# Mutational analysis of a nanobody against an excisionase family protein

A tyrosine on a helical stretch of the target was the most distinctive residue of the site, contacted by all three complementarity-determining regions (CDRs) of the starting nanobody. The target was an excisionase family DNA binding protein from Micrococcaceae. All structures and binding effects described here were computed, and none is an experimental finding.

Target sequence: MRFMRLDDVAEELGVTVSLVRNLVKTGELPAIQVGGRGMWRVEREDFEQYIQRQREAAQAAAAKYREENDVELDA

Starting nanobody: EVQLVESGGGLVQPGGSLTLSCAASGFTLEDFYMAWYRQAPGKKRELVAFINPVNFTDYMDSVKGRFTISRDNAKNSVYLQMNSLRAEDTAVYYCAALNDDIGFRSWGQGTLVTVSS

Numbering is sequential along each chain and follows no antibody scheme. Residues belong to the nanobody unless assigned to the target. Each mutant was compared with the parent sequence, meaning the best design at that stage.

(1) Relative to the parent sequence, Y59Q made the nanobody a poorer predicted binder. Y59, in CDR2, had only grazed target R66, and the mutant could not be placed reliably on the target. So faint a contact did not explain the loss.

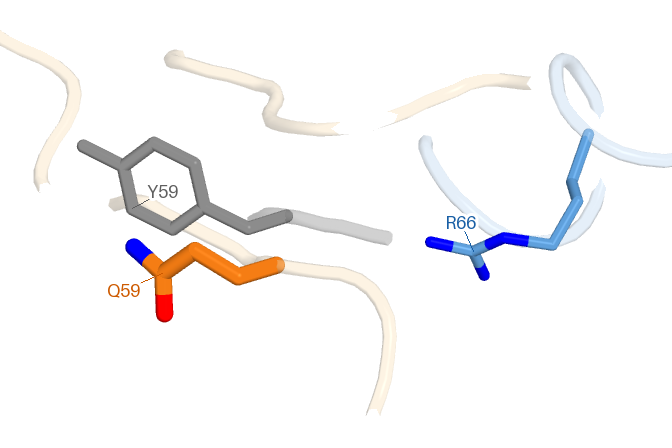
Y59Q beside target R66, with the old side chain in gray, the new one in orange and target residues in blue. Each close-up shows one of several predicted models, with close polar atoms joined by dashes; the text goes by what most predictions agree on, which may be fewer bonds.

(2) F56I probably made no real difference to predicted affinity and was not kept. In CDR2, phenylalanine had rested against target L13, I51, Q54 and R55, whereas isoleucine met target Q54, R55 and A58. A branched hydrocarbon apparently served as well as a ring.

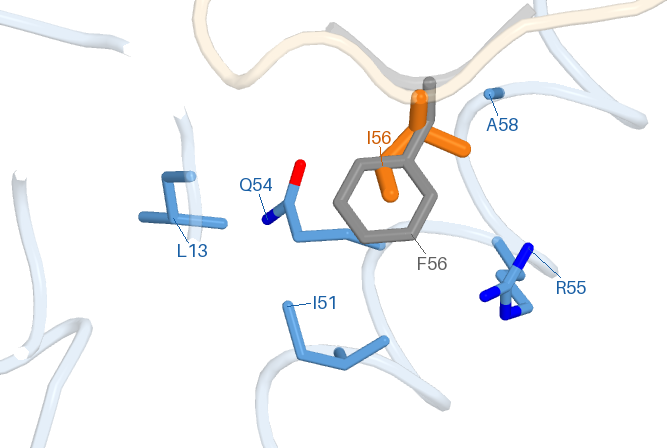
F56I with target L13, I51, Q54, R55 and A58.

(3) With L29I+P53I+F56I+D58V, predicted binding improved, and this mutant became the parent sequence. In CDR2, D58 had touched target A62 and formed a salt bridge with target R66; valine gave up the bridge but lay against target A58, Q59 and A62. I56 covered target I51, Q54, R55 and A58, while V54 took up contact with target L13. Before and after, position 29 lacked a lasting contact and position 53 only brushed target V15 and L19. Valine plausibly suited the alanine-rich surface, although its effect was not isolated.

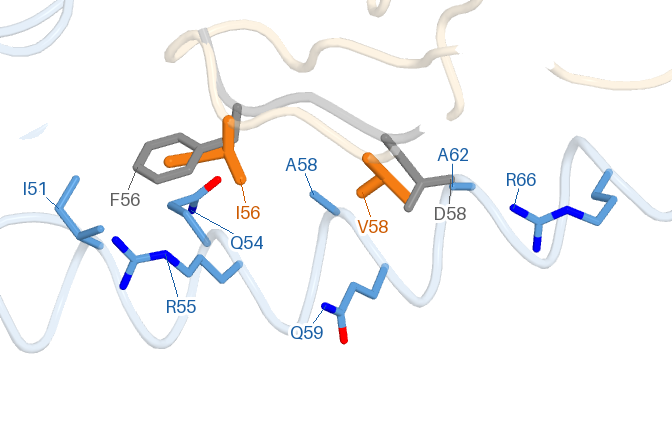
F56I+D58V with target I51, Q54, R55, A58, Q59, A62 and R66.

(4) The modelled grip of Y33D+V58E+L98R+R105T was neither tighter nor looser than before, and the parent sequence stood. D33, in CDR1, largely withdrew from target Y65, while E58 preserved the contacts of valine. In CDR3, T105 lost the salt bridge to target E68, but R98 formed one while still lying on target Y65, albeit near the like charge of target K64. One arginine may have compensated for the other.

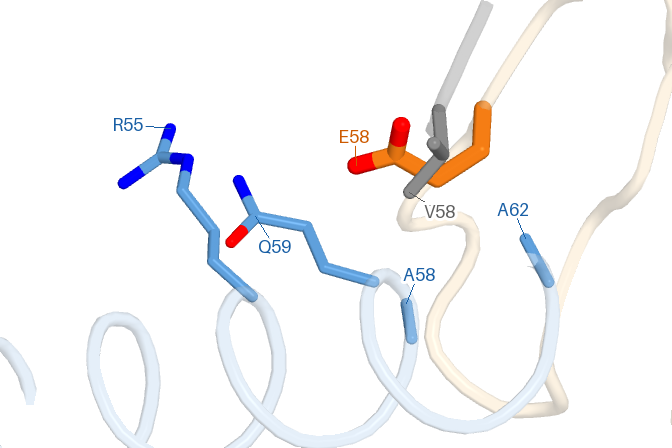
V58E with target R55, A58, Q59 and A62.

(5) It seemed from the prediction that I29S+I53P+V58D+L98E bound far less strongly than the parent sequence. No dependable binding geometry emerged. Positions 53 and 58 had reverted to their starting residues, and an acid replaced the leucine lying on target Y65. Lost nonpolar contact and repulsion from target E68 were both possible causes.

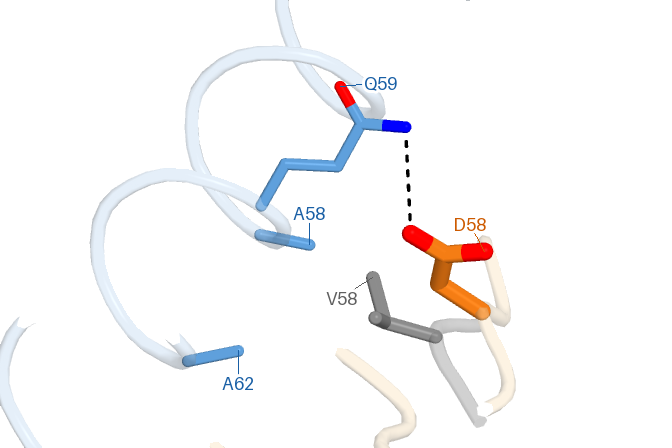
V58D with target A58, Q59 and A62.

(6) In terms of predicted binding, E30M+Y33W+F50I+V54Y was a large step backward. In the parent sequence, E30 hydrogen-bonded to target T16, Y33 touched target Y65, F50 covered target A58, A61 and A62, and V54 met target L13 and Q54. Larger side chains at 33 and 54 may have crowded the interface, but the mutant's placement was too uncertain to tell.

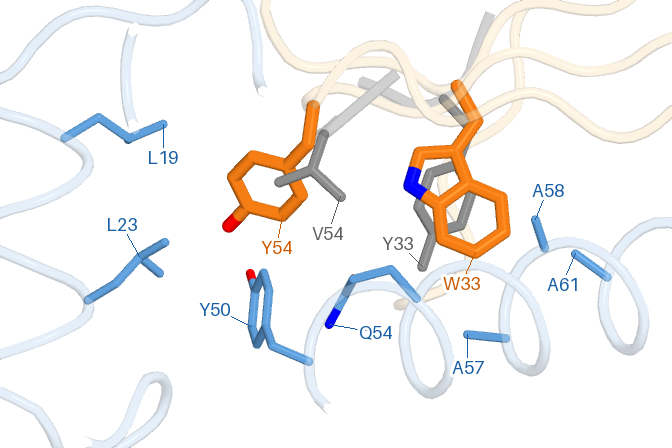
Y33W+V54Y with target L19, L23, Y50, Q54, A57, A58 and A61.

(7) Relative to the parent sequence, F50D+I53L+I56V+R105K gave a far poorer predicted binder, with no well-defined complex. The mutations at 53, 56 and 105 conserved chemical character, whereas F50D put a charge where a ring had covered target A58, A61 and A62. The cost of burying a carboxylate against methyl groups was a likely, though unproven, explanation.

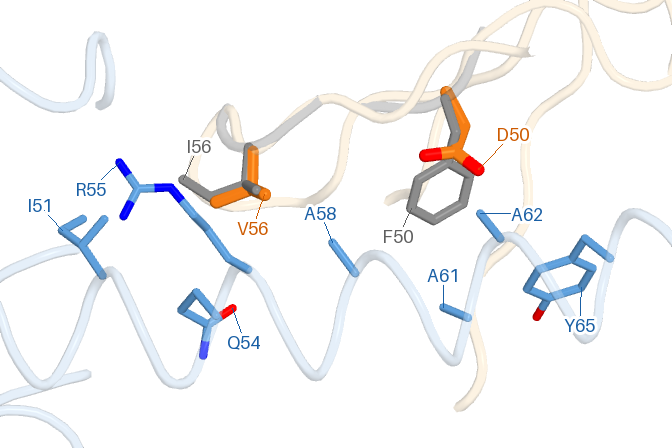
F50D+I56V, superimposed on the earlier design's pose, with target I51, Q54, R55, A58, A61, A62 and Y65.

(8) D31N+V58D+L98F+R105D probably brought a large loss in predicted affinity. The mutant had no trustworthy placement. D31 had made no lasting contact, but V58 had lain on the target helix, L98 on target Y65, and R105 had paired with target E68. Reversing that charge may have turned attraction into repulsion.

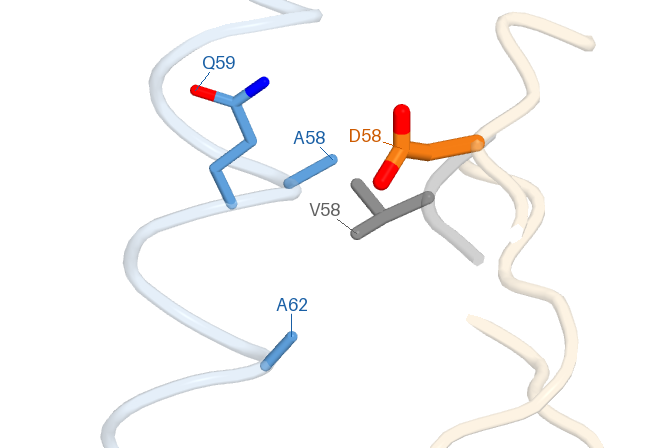
V58D beside target A58, Q59 and A62.

(9) With N52S, predicted binding stayed where it was, and asparagine was retained. The shorter serine lost the hydrogen bond from CDR2 to target Q54, suggesting that this bond contributed little.

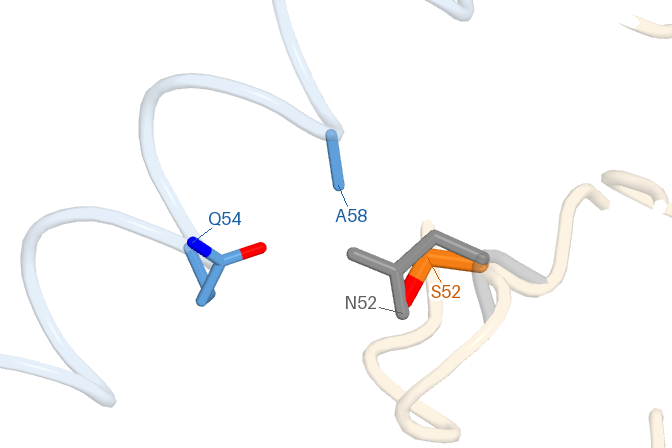
N52S with target Q54 and A58.

(10) The modelled grip of F50R+V54M was far looser than before, and its bound arrangement was unresolved. Arginine brought a long, charged side chain to the target alanines formerly under F50, and methionine added length beside target L13 and Q54. Either could have disrupted the fit.

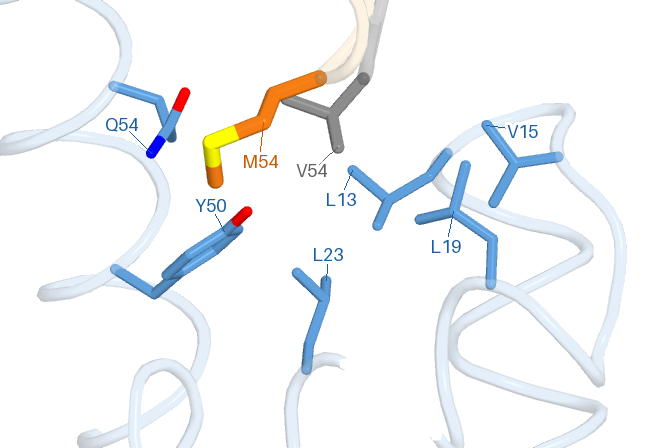
V54M, superimposed on the earlier design's pose, with target L13, V15, L19, L23, Y50 and Q54.

(11) It seemed from the prediction that D31N+Y33N bound more strongly than the parent sequence, and both CDR1 mutations were carried forward. Neither asparagine held a steady contact, so the packing of Y33 on target Y65 was lost. Elsewhere, V54 reached target Y50 and W107 reached target L73, while F50 left target A62. These indirect shifts did not clearly explain the gain.

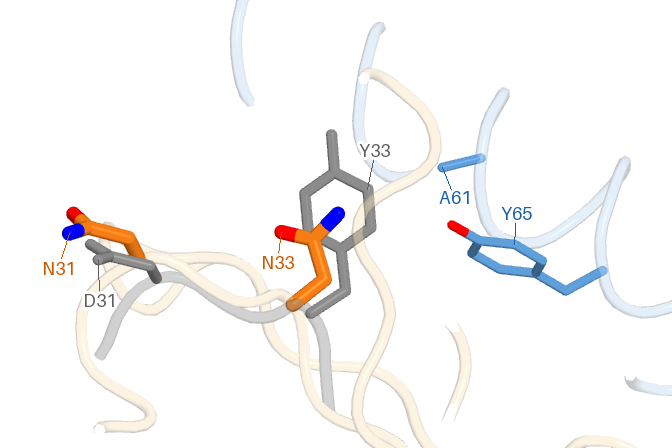
D31N+Y33N with target A61 and Y65.

(12) In terms of predicted binding, F50S+V54A+D100N+G103E was a large step backward, and no convincing complex was obtained. G103 had no lasting contact, but F50 had covered target A58, A61 and Y65, and V54 had met target L13, Y50 and Q54. Both nonpolar side chains shrank, while D100N removed the charge paired with target K64. Any of these losses may have contributed.

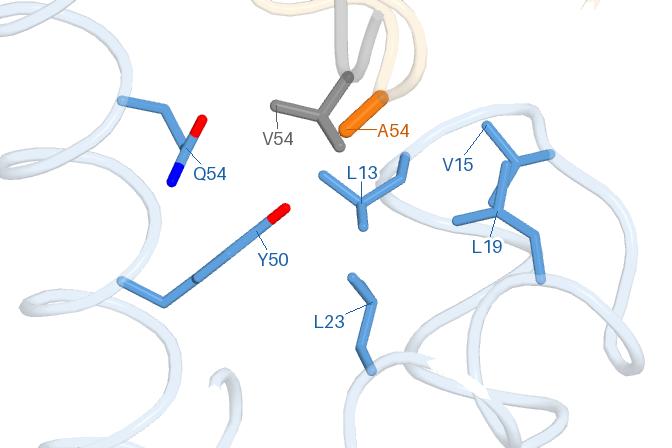
V54A with target L13, V15, L19, L23, Y50 and Q54.

(13) Relative to the parent sequence, I56D alone made the nanobody a far poorer predicted binder. Isoleucine had lain along target Q54, R55 and A58, whereas the mutant could not be positioned with any certainty. Despite the nearby arginine, this surface appeared to need hydrocarbon packing more than an opposite charge.

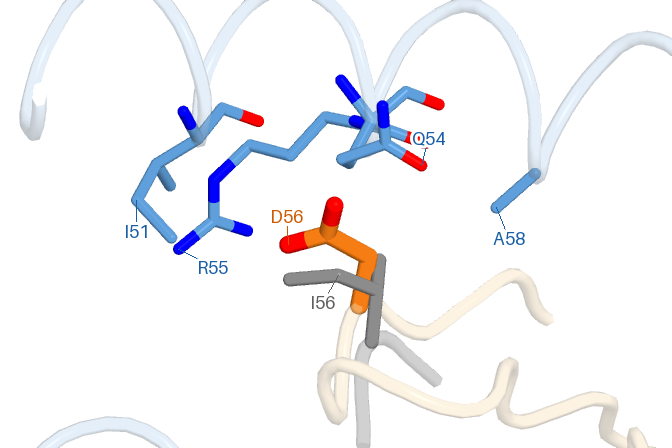
I56D with target I51, Q54, R55 and A58.

(14) N33S+F50Y+N52L+S106R probably caused a large loss in predicted affinity. Tyrosine at 50 kept contact with target A58 and A61 but lost target Y65, and L52 exchanged a hydrogen bond for packing on target Q54 and A58. Positions 33 and 106 remained peripheral. E30 also parted from target T16 and L19, and L47 from target R66, suggesting a disturbance across the interface.

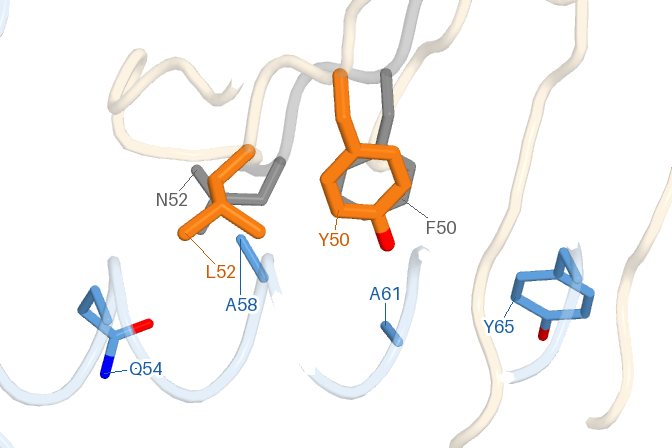
F50Y+N52L with target Q54, A58, A61 and Y65.

(15) With F50L, predicted binding improved, and the mutation entered the parent sequence. Leucine kept contact with target A61 and Y65 and traded target A58 for A62. N33 gained a hydrogen bond to target Y65, and framework residues Y37 and K44 reached target N69 and L73, respectively, as W107 left the latter. The smaller, still nonpolar side chain may have let the helix settle more snugly.

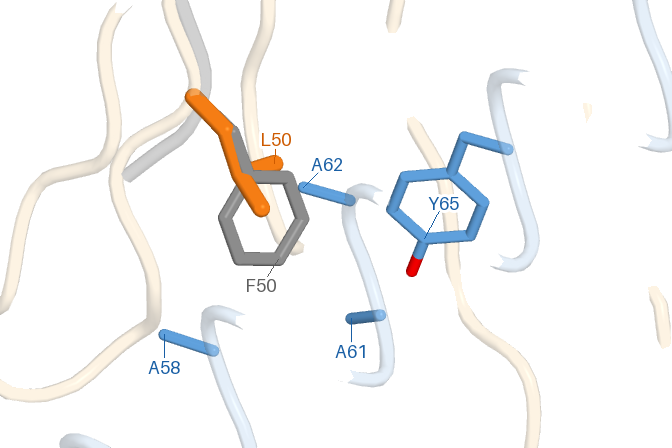
F50L with target A58, A61, A62 and Y65.

(16) The modelled grip of N33S+V54I+I56E+Y59L was far looser than before. E56 formed a salt bridge with target R55 but abandoned target Q54 and A58. S33 lost the hydrogen bond to target Y65, L59 made no lasting contact, and I54 added target Y50. The nanobody shifted, and framework R45 lost its hydrogen bonds to target N69. As with I56D, charge appeared a poor substitute for packing.

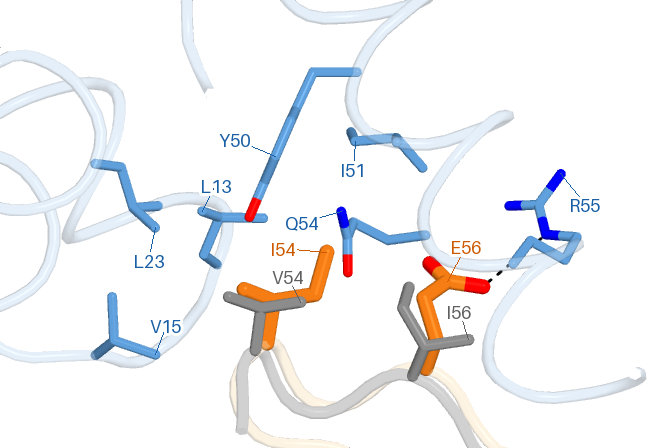
V54I+I56E with target L13, V15, L23, Y50, I51, Q54 and R55.

(17) It seemed from the prediction that E30R+R105T bound far less strongly than the parent sequence. R30 lost the contact with target L19, and T105 lost both the packing on target Y65 and the salt bridge to target E68. Framework K44 also left target D70 and L73. Unlike mutant 4, this one had no arginine at 98 to replace the bridge, which may explain the difference, although E30R could also have been responsible.

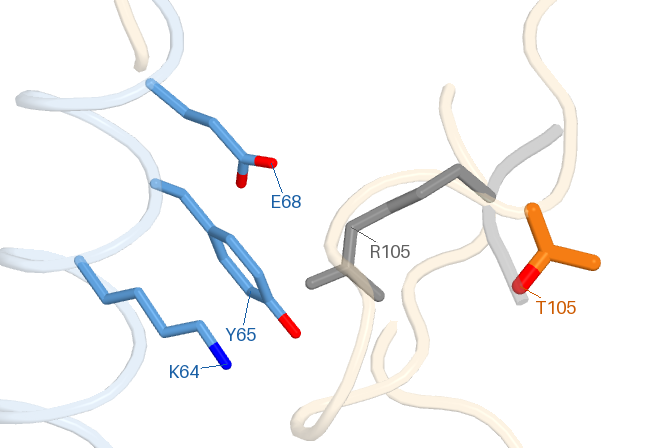
R105T with target K64, Y65 and E68.

The best design overall was mutant 15, carrying L29I+D31N+Y33N+F50L+P53I+F56I+D58V. It was predicted to bind far better than the starting nanobody, and its interface was modelled with confidence.

Final sequence: EVQLVESGGGLVQPGGSLTLSCAASGFTIENFNMAWYRQAPGKKRELVALINIVNITVYMDSVKGRFTISRDNAKNSVYLQMNSLRAEDTAVYYCAALNDDIGFRSWGQGTLVTVSS

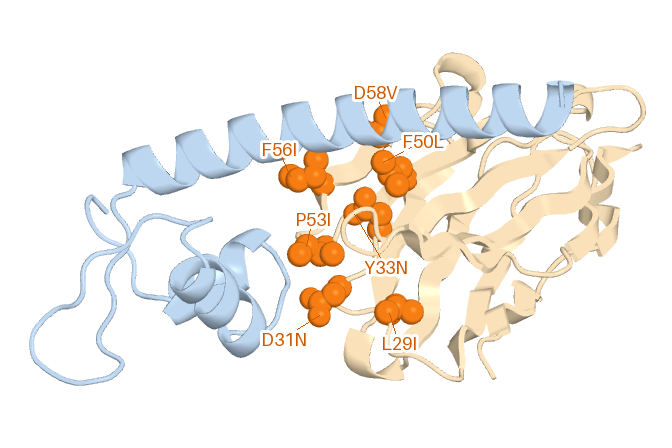
The final complex, with the target in pale blue, the nanobody in pale orange and side chains that differ from the start as orange spheres.

The predictions favored a nonpolar CDR2 face along the helical surface from target Q54 to Y65: leucine at 50, valine at 54 and 58, and isoleucine or phenylalanine at 56. Single mutations supported the choices at 50 and 56, while position 52 tolerated serine and position 58 accepted glutamate in one combination. Around target Y65, the favored design offered a hydrogen bond from N33 and packing from L98, with D100 and R105 pairing with target K64 and E68. E30 and N55 contacted target L19 and the backbone of target L13 and G14, respectively, while framework K44 and R45 paired with target D70 and E72. The predictions most clearly disfavored aspartate at 56. On the weaker evidence of combined mutations, they also argued against glutamate there, charged or polar residues at 50, aspartate at 58, and leaving target E68 without a positively charged partner.